Substitutions in a nanobody against a DUF4359 domain-containing protein

The starting design was a 126-residue nanobody, modelled against a largely helical surface of a DUF4359 domain-containing protein from Rhodobacterales. All structures and outcomes here are computed predictions, untested by experiment.

Target sequence: MRYILLLVAAALLYASNPTIRDFNFFLKSEVVERLQSQDDTVSLLATEIFATAALDATYRKNYLLFSMYTVDTAGLRLFAPDLPVKVSILGVAGNFILLDKIEL

Starting nanobody: QVQLVESGGGLVQAGGSLRLSCAASGRTSDVFAMGWFRQAPGKEREIVGAILIDLGVTYYADSVRGRVTISRDYAQNTVYLQMNSLKPEDTAVYYCAAVEIDYSPGGIFKIKKVYWGQGTQVTVSS

Folding the sequences together gives this model.
Amino acid sequence: MRYILLLVAAALLYASNPTIRDFNFFLKSEVVERLQSQDDTVSLLATEIFATAALDATYRKNYLLFSMYTVDTAGLRLFAPDLPVKVSILGVAGNFILLDKIEL
Amino acid sequence: QVQLVESGGGLVQAGGSLRLSCAASGRTSDVFAMGWFRQAPGKEREIVGAILIDLGVTYYADSVRGRVTISRDYAQNTVYLQMNSLKPEDTAVYYCAAVEIDYSPGGIFKIKKVYWGQGTQVTVSS
């Protein structure tokens, strides 16, 4: 019984381990939440380019049942100087959890 | 202020290539990003791609990824859109845009100013 439950849990975690594509979507949603704009078209430009800059500075490590995402904020701090040097995000069970506090 | 002038549009056969230019003049030092949008008849304006001026990071929409390249000539304050393997679906008016942003401590970004060019027509024939 116990080993079957562990195998089922592992299989579910493996199948739901977020990808870099899932992380990109998460980044875009975070940018949208922090952007004040009167023009939806221009909001898209700002969202896409800022999310792309963050993604380009991201290193993903796959641990099979979950993933870790580390964002090096050196370039982003030109525009948002109060960001920490690195942002660590846990990807597990289809979700993203910020491990380091972001002062935005 | 910033003024944007697009050039390089025209008629091209499917499979062909075209390079659009966006010349920026005025006080360009505060521009955060520049981008290309297009609007086909009866459709909403859509982003084609963008460049983050200080970092040189580029973004491309999925519909054009792999077929377009954005580059910048700092000496001439000009951003280019190189389009290859053109399809009839690429027919549209192409607009250049430039964006300035403000950042407030606590993570609020505000779009400060938006500048648009007049547009240049691209027509891709079968």
């Amino acid at each position: 019984m116990r080993y079957i439950l562990l195998l089922v849990a592992a299989a579910l975690l493996y199948a739901s381990n977020p990808t870099i594509r899932d992380f990109n979507f998460f980044l875009k949603s975070e940018v949208v939440e922090r952007l004040q704009s009167q023009d939806d078209t221009v909001s898209l430009l700002a969202t896409e380019i800022f999310a792309t800059a963050a993604l380009d500075a991201t290193y993903r490590k796959n641990y099979l049942l979950f993933s870790m995402y580390t964002v090096d904020t050196a370039g982003l701090r030109l525009f948002a100087p109060d960001l920490p040097v690195k942002v660590s995000i846990l990807g597990v069970a289809g979700n993203f959890i910020l491990l380091d506090k972001i002062e935005l | 202020q910033v003024q944007l002038v697009e050039s390089g549009g025209g008629l091209v056969q499917a499979g062909g290539s075209l390079r659009l230019s966006c010349a920026a003049s005025g006080r360009t030092s505060d521009v955060f990003a520049m981008g290309w949008f297009r609007q086909a008849p009866g459709k909403e304006r859509e982003i084609v791609g963008a460049i983050l001026i200080d970092l040189g990071v580029t973004y491309y929409a999925d519909s054009v990824r792999g077929r377009v390249t954005i580059s910048r000539d700092y000496a001439q304050n000009t951003v280019y859109l190189q389009m290859n393997s053109l399809k009839p679906e690429d027919t549209a008016v192409y607009y250049c845009a430039a964006v300035e942003i403000d950042y407030s401590p606590g993570g609020i970004f505000k779009i400060k100013k938006v500048y648009w060019g007049q547009g240049t027509q691209v027509t891709v024939s079968s």

Numbering runs sequentially along each chain, not by an antibody scheme. The binder's framework, CDR1 and CDR2 covered the target helix bearing Leu45, Ile49 and Phe50, and both loops also reached target Phe79. CDR3 made backbone hydrogen bonds with target Arg34 and Gln36 and also bonded to target Asp82. Each round modified the parent, meaning the best design up to then.

Round 1. With Pro105Gly in CDR3, the binder was predicted to bind more readily, and this became the parent. Both residues only grazed target Asp82. Elsewhere, binder Ile101 gained target Phe50, and target Phe79 traded binder Tyr103 for Phe109. Glycine's flexibility may have let the loop settle differently.

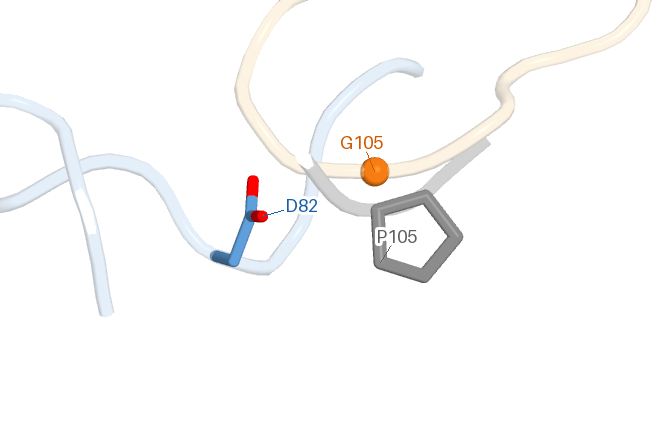
Pro105Gly beside target Asp82, with the old side chain gray, the new one orange and target residues blue. In every panel, a dashed line is a polar contact in that particular model; the text follows the consensus of the predictions, so the two can differ.

Round 2. Computationally, the binder carrying Leu52Val in CDR2 compared unfavorably with the parent and was dropped. Leucine had bridged target Ile49 and Phe79, whereas valine reached only Ile49, and binder Leu55 lost target Leu78. The shorter side chain probably underfilled this hydrophobic patch.

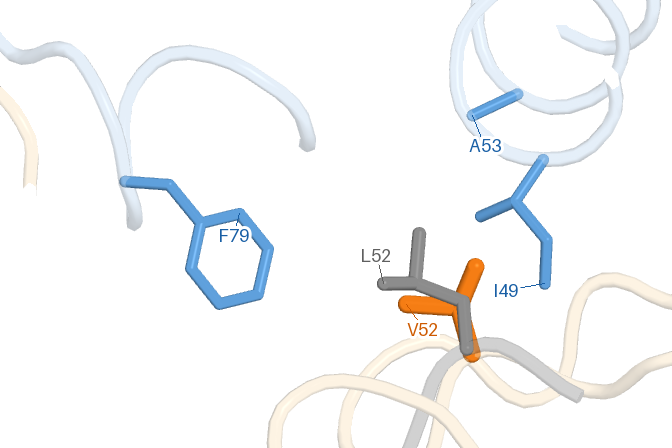
Leu52Val with target Ile49, Ala53 and Phe79.

Round 3. Asp54Tyr in CDR2 seemed highly unfavorable to predicted binding and was discarded. Aspartate had skimmed target Leu78 and Phe79. Tyrosine lay against Phe79, but binder Leu55 lost its own contact there, so the bulky ring may have crowded its neighbor out.

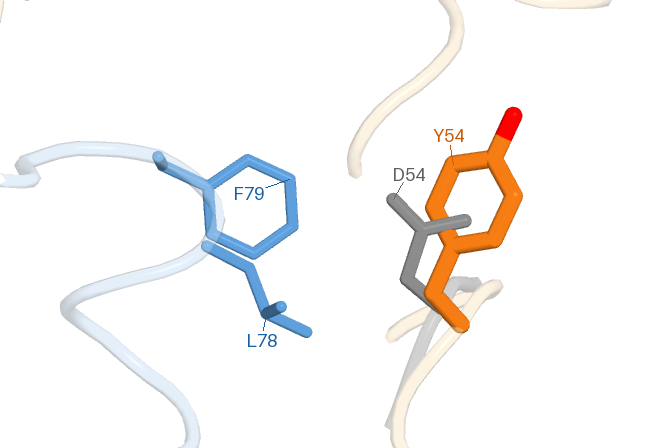
Asp54Tyr with target Leu78 and Phe79.

Round 4. Tyr59Phe + Ile108Tyr probably improved binding, according to the model, and both were carried forward. In CDR2, Phe59 met target Glu48 as tyrosine had. In CDR3, Tyr108 rested on target Arg34, where isoleucine had touched Arg34 and Gln36, and binder Phe109 exchanged target Phe79 for Leu35. Aromatic rings often sit well against arginine, but this round could not separate the two substitutions.

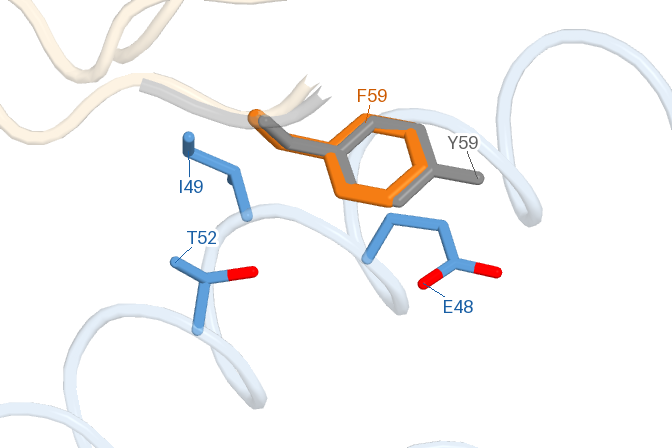
Tyr59Phe with target Glu48, Ile49 and Thr52.

Round 5. Lys110Gln in CDR3 left predicted affinity about the same, so the parent stayed. Glutamine leaned on target Gln36 just as lysine had, suggesting that the contact needed no positive charge.

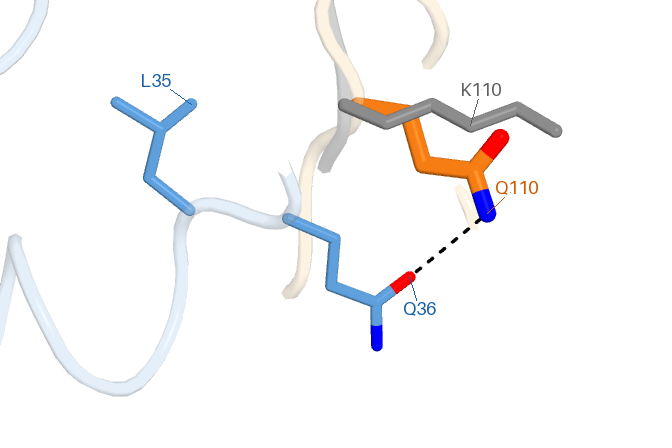
Lys110Gln with target Leu35 and Gln36.

Round 6. With Gly106Asn in CDR3, the complex was expected to be about as stable as before, and glycine was retained. The hydrogen bond to target Asp82 came from the binder's backbone, so asparagine could make it too.

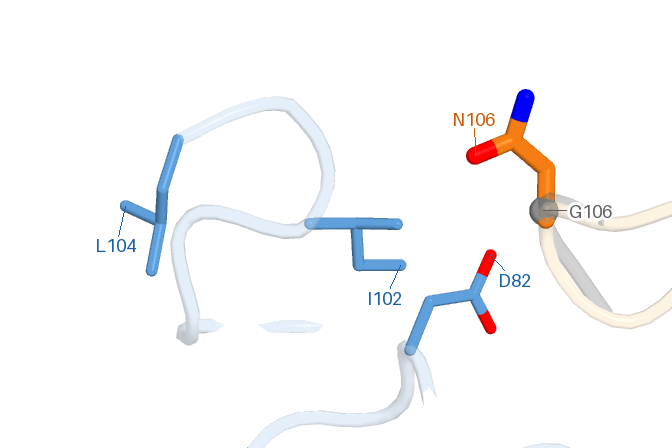
Gly106Asn with target Asp82, Ile102 and Leu104.

Round 7. Given Ala33Val in CDR1, the binder was predicted to engage the target more readily, and this became the new parent. Alanine had only brushed target Leu45 and Ile49. Valine nestled against target Ile49 and Phe50, taking over from binder Phe32, while binder Leu52 also gained Phe50. Two extra methyl groups plausibly filled spare room over the hydrophobic helix.

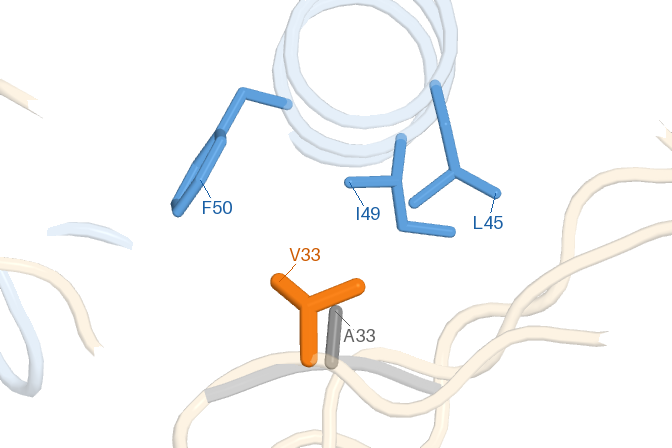
Ala33Val with target Leu45, Ile49 and Phe50.

Round 8. In the computation, Gly35Asn in CDR1 bound less favorably than the parent and was set aside. Asparagine pressed against target Leu45, which glycine had scarcely reached. Some contacts appeared elsewhere, but binder Val33 lost target Phe50 and binder Ile47 lost target Leu44. A polar amide against leucine was probably a poor match, and its bulk may have disturbed the surrounding fit.

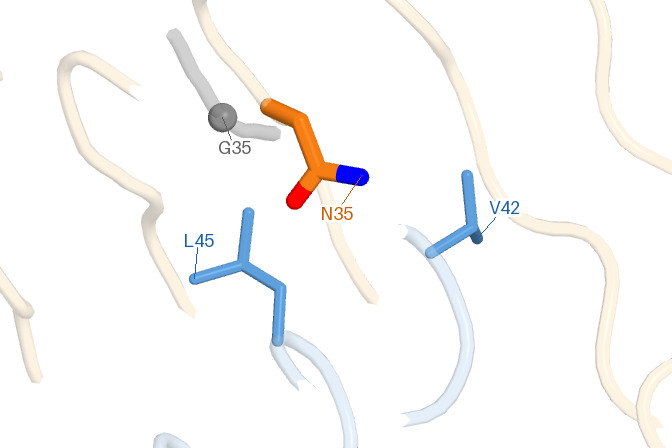
Gly35Asn with target Val42 and Leu45.

Round 9. Phe109Ile in CDR3 appeared unfavorable to modelled binding and was not kept. Phenylalanine had spanned target Val31, Arg34, Leu35 and Phe50. Isoleucine preserved the backbone hydrogen bonds to target Arg34 and Gln36, but its side chain reached only Leu35 and Phe50. The site evidently favored the broader ring.

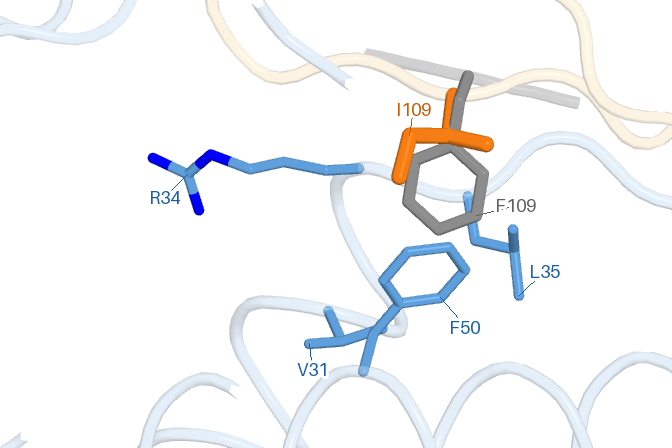
Phe109Ile with target Val31, Arg34, Leu35 and Phe50.

Round 10. Lys110Arg probably made no difference to predicted binding, and lysine stayed. Arginine kept the contact with target Gln36 and altered nothing else. Any of the three long polar side chains tried here seemed to serve.

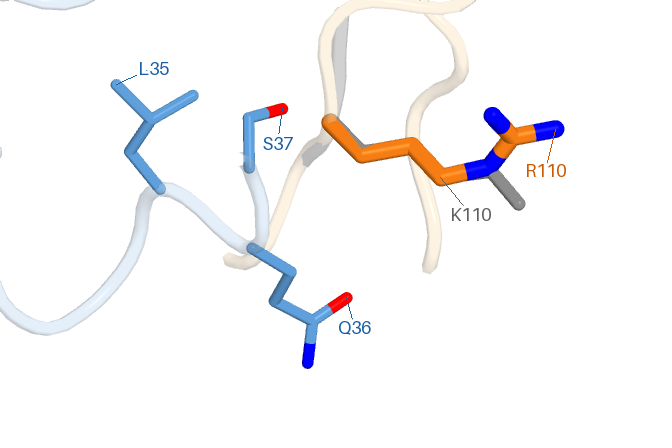
Lys110Arg with target Leu35, Gln36 and Ser37.

Round 11. Val57Thr in CDR2 kept computed affinity essentially unchanged and was not adopted. Threonine has nearly valine's shape and covered the same target residues, Thr52 and Ala53. This partly polar spot apparently tolerated a hydroxyl.

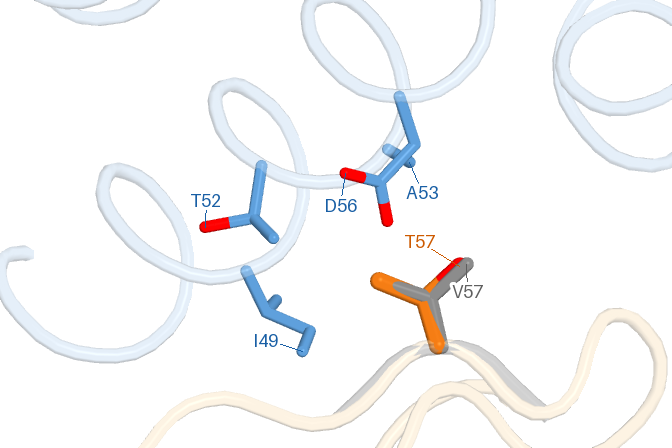
Val57Thr with target Ile49, Thr52, Ala53 and Asp56.

Round 12. Once the binder acquired Asp54Ser, the modelled complex was about as stable as before, so the parent stood. Serine, like aspartate, hardly met target Leu78. Taken with the tyrosine result, this suggested that modest size mattered here more than charge.

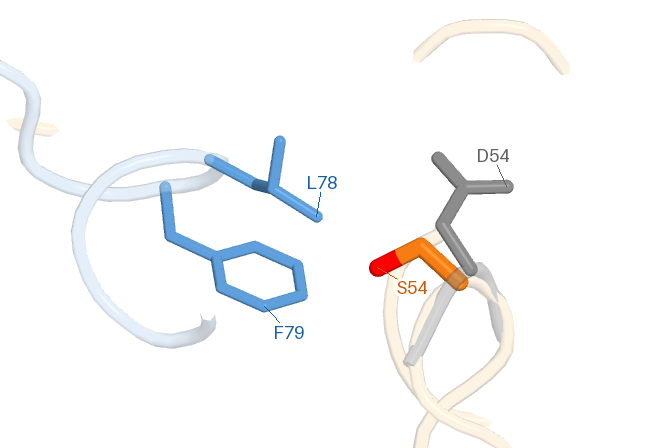
Asp54Ser with target Leu78 and Phe79.

Round 13. Carrying Phe59Tyr, the binder was predicted to bind much as before, and phenylalanine remained. Either ring lay against target Glu48 and Ile49. Since restoring the hydroxyl had no clear effect, Ile108Tyr was the likelier source of the gain in round 4, although this comparison was made with binder Val33 present.

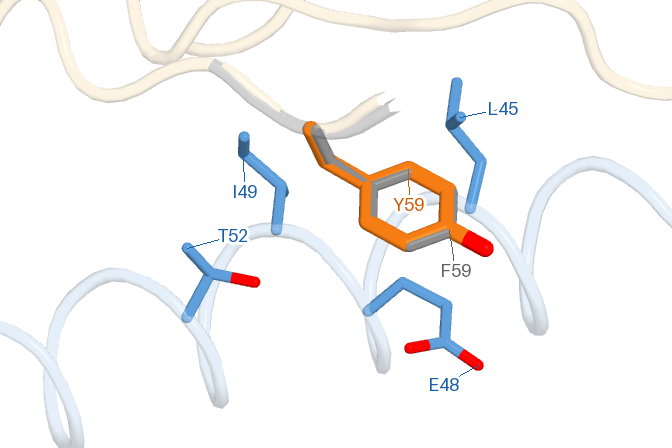
Phe59Tyr with target Leu45, Glu48, Ile49 and Thr52.

Round 14. Computationally, Gly106Asp bound comparably to the parent, which was retained. The backbone hydrogen bond to target Asp82 persisted. The new carboxylate sat near that residue's negative charge, yet no clear penalty followed, perhaps because solvent screened the repulsion.

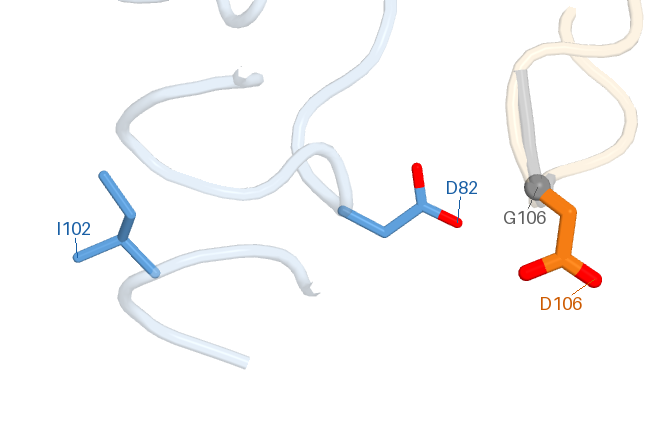
Gly106Asp with target Asp82 and Ile102.

Round 15. Gly106Leu seemed inconsequential for predicted binding and was left behind. The backbone again bonded to target Asp82, and leucine added no contact of its own. With amide, acid and hydrocarbon all tolerated, this position appeared to work through its main chain.

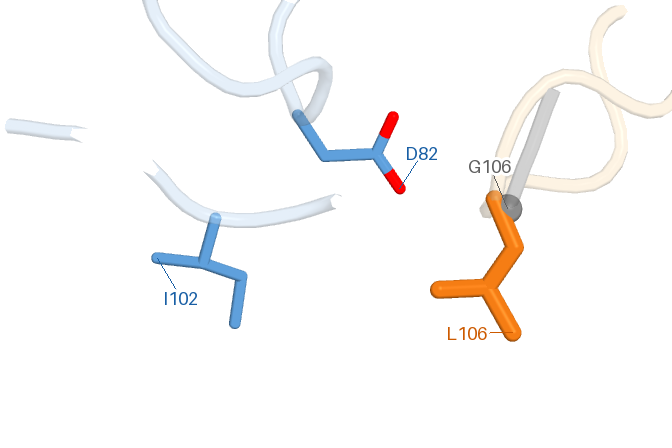
Gly106Leu with target Asp82 and Ile102.

Round 16. Phe109Pro probably impaired binding severely, by the model's estimate, and was rejected. The variant could not be placed reliably on the target, so its contacts were unknown. Proline removed the ring that had covered target Val31, Arg34, Leu35 and Phe50. It also lacks an amide hydrogen, and so may have broken the backbone pairing with target Arg34 and Gln36 that isoleucine preserved.

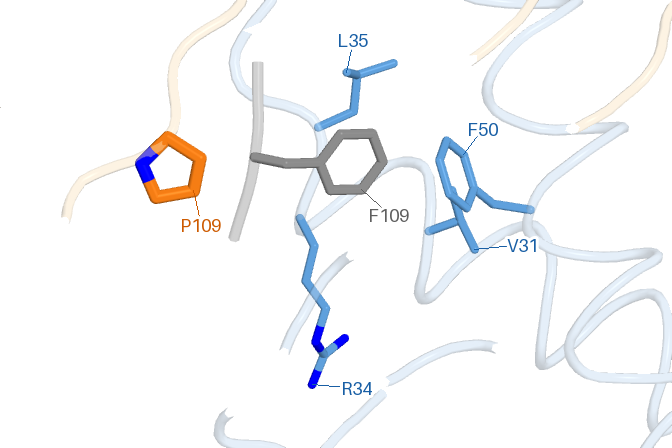
Phe109Pro, laid onto the parent's pose, with target Val31, Arg34, Leu35 and Phe50.

Round 17. Leu55Gln in CDR2 left predicted affinity roughly where it was, and leucine stayed. Leucine had touched target Gly75 and Phe79. Glutamine lay against target Gly75 and Leu78 and hydrogen-bonded to the Gly75 backbone, which may have offset the lost Phe79 contact.

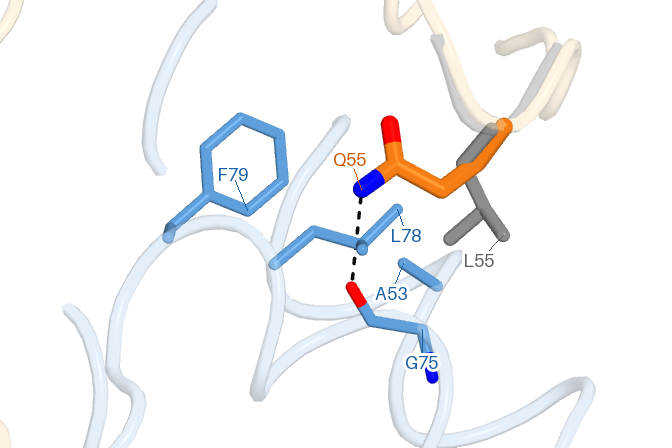
Leu55Gln with target Ala53, Gly75, Leu78 and Phe79.

Round 18. With Val99Phe in CDR3, the complex was expected to be about as stable as the parent's, so valine was kept. Valine had met only target Val42, while phenylalanine added target Leu45 and Ala46. Binder Ile111 lost target Ser43, but the contacts did not clearly explain why the wider coverage brought no benefit.

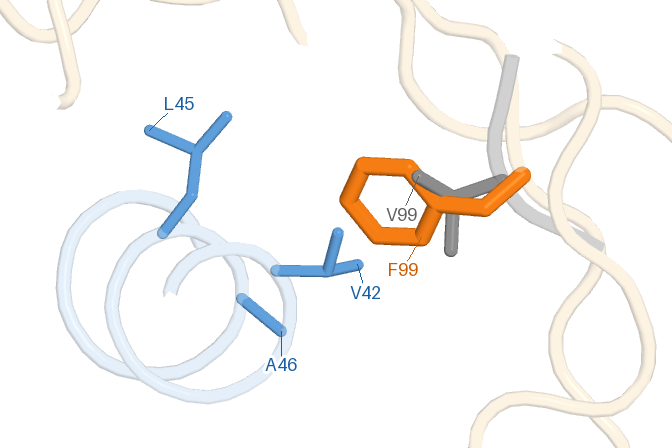
Val99Phe with target Val42, Leu45 and Ala46.

The best design overall came from round 7 and carried Ala33Val + Tyr59Phe + Pro105Gly + Ile108Tyr. It was predicted to bind far better than the starting nanobody, with moderate confidence in the modelled interface.

Final nanobody: QVQLVESGGGLVQAGGSLRLSCAASGRTSDVFVMGWFRQAPGKEREIVGAILIDLGVTFYADSVRGRVTISRDYAQNTVYLQMNSLKPEDTAVYYCAAVEIDYSGGGYFKIKKVYWGQGTQVTVSS

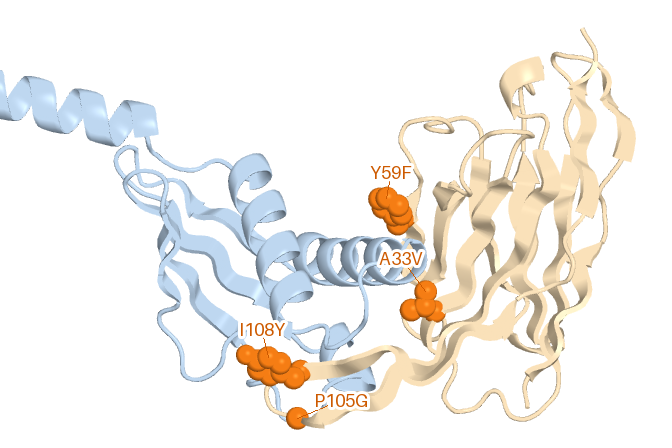
The whole final complex, with the target pale blue, the binder pale orange and the side chains that differ from the start as orange spheres.

The predictions favored close hydrophobic cover of target Ile49, Phe50 and Phe79, with valine at binder position 33 and leucine at 52. In CDR3 they favored phenylalanine at 109, its backbone paired with target Arg34 and Gln36, along with glycine at 105 and probably tyrosine at 108. Binder Phe37 and Ile47 over target Leu45, and binder Tyr103 against target Asp82, also formed part of the interface but were never varied. Binder positions 55, 57, 59, 99, 106 and 110 tolerated every alternative tried, and 59 accepted either aromatic ring. The changes to avoid were a shorter side chain at 52, a bulky ring at 54, a polar side chain such as asparagine in place of Gly35, and loss of the ring at 109, above all to proline.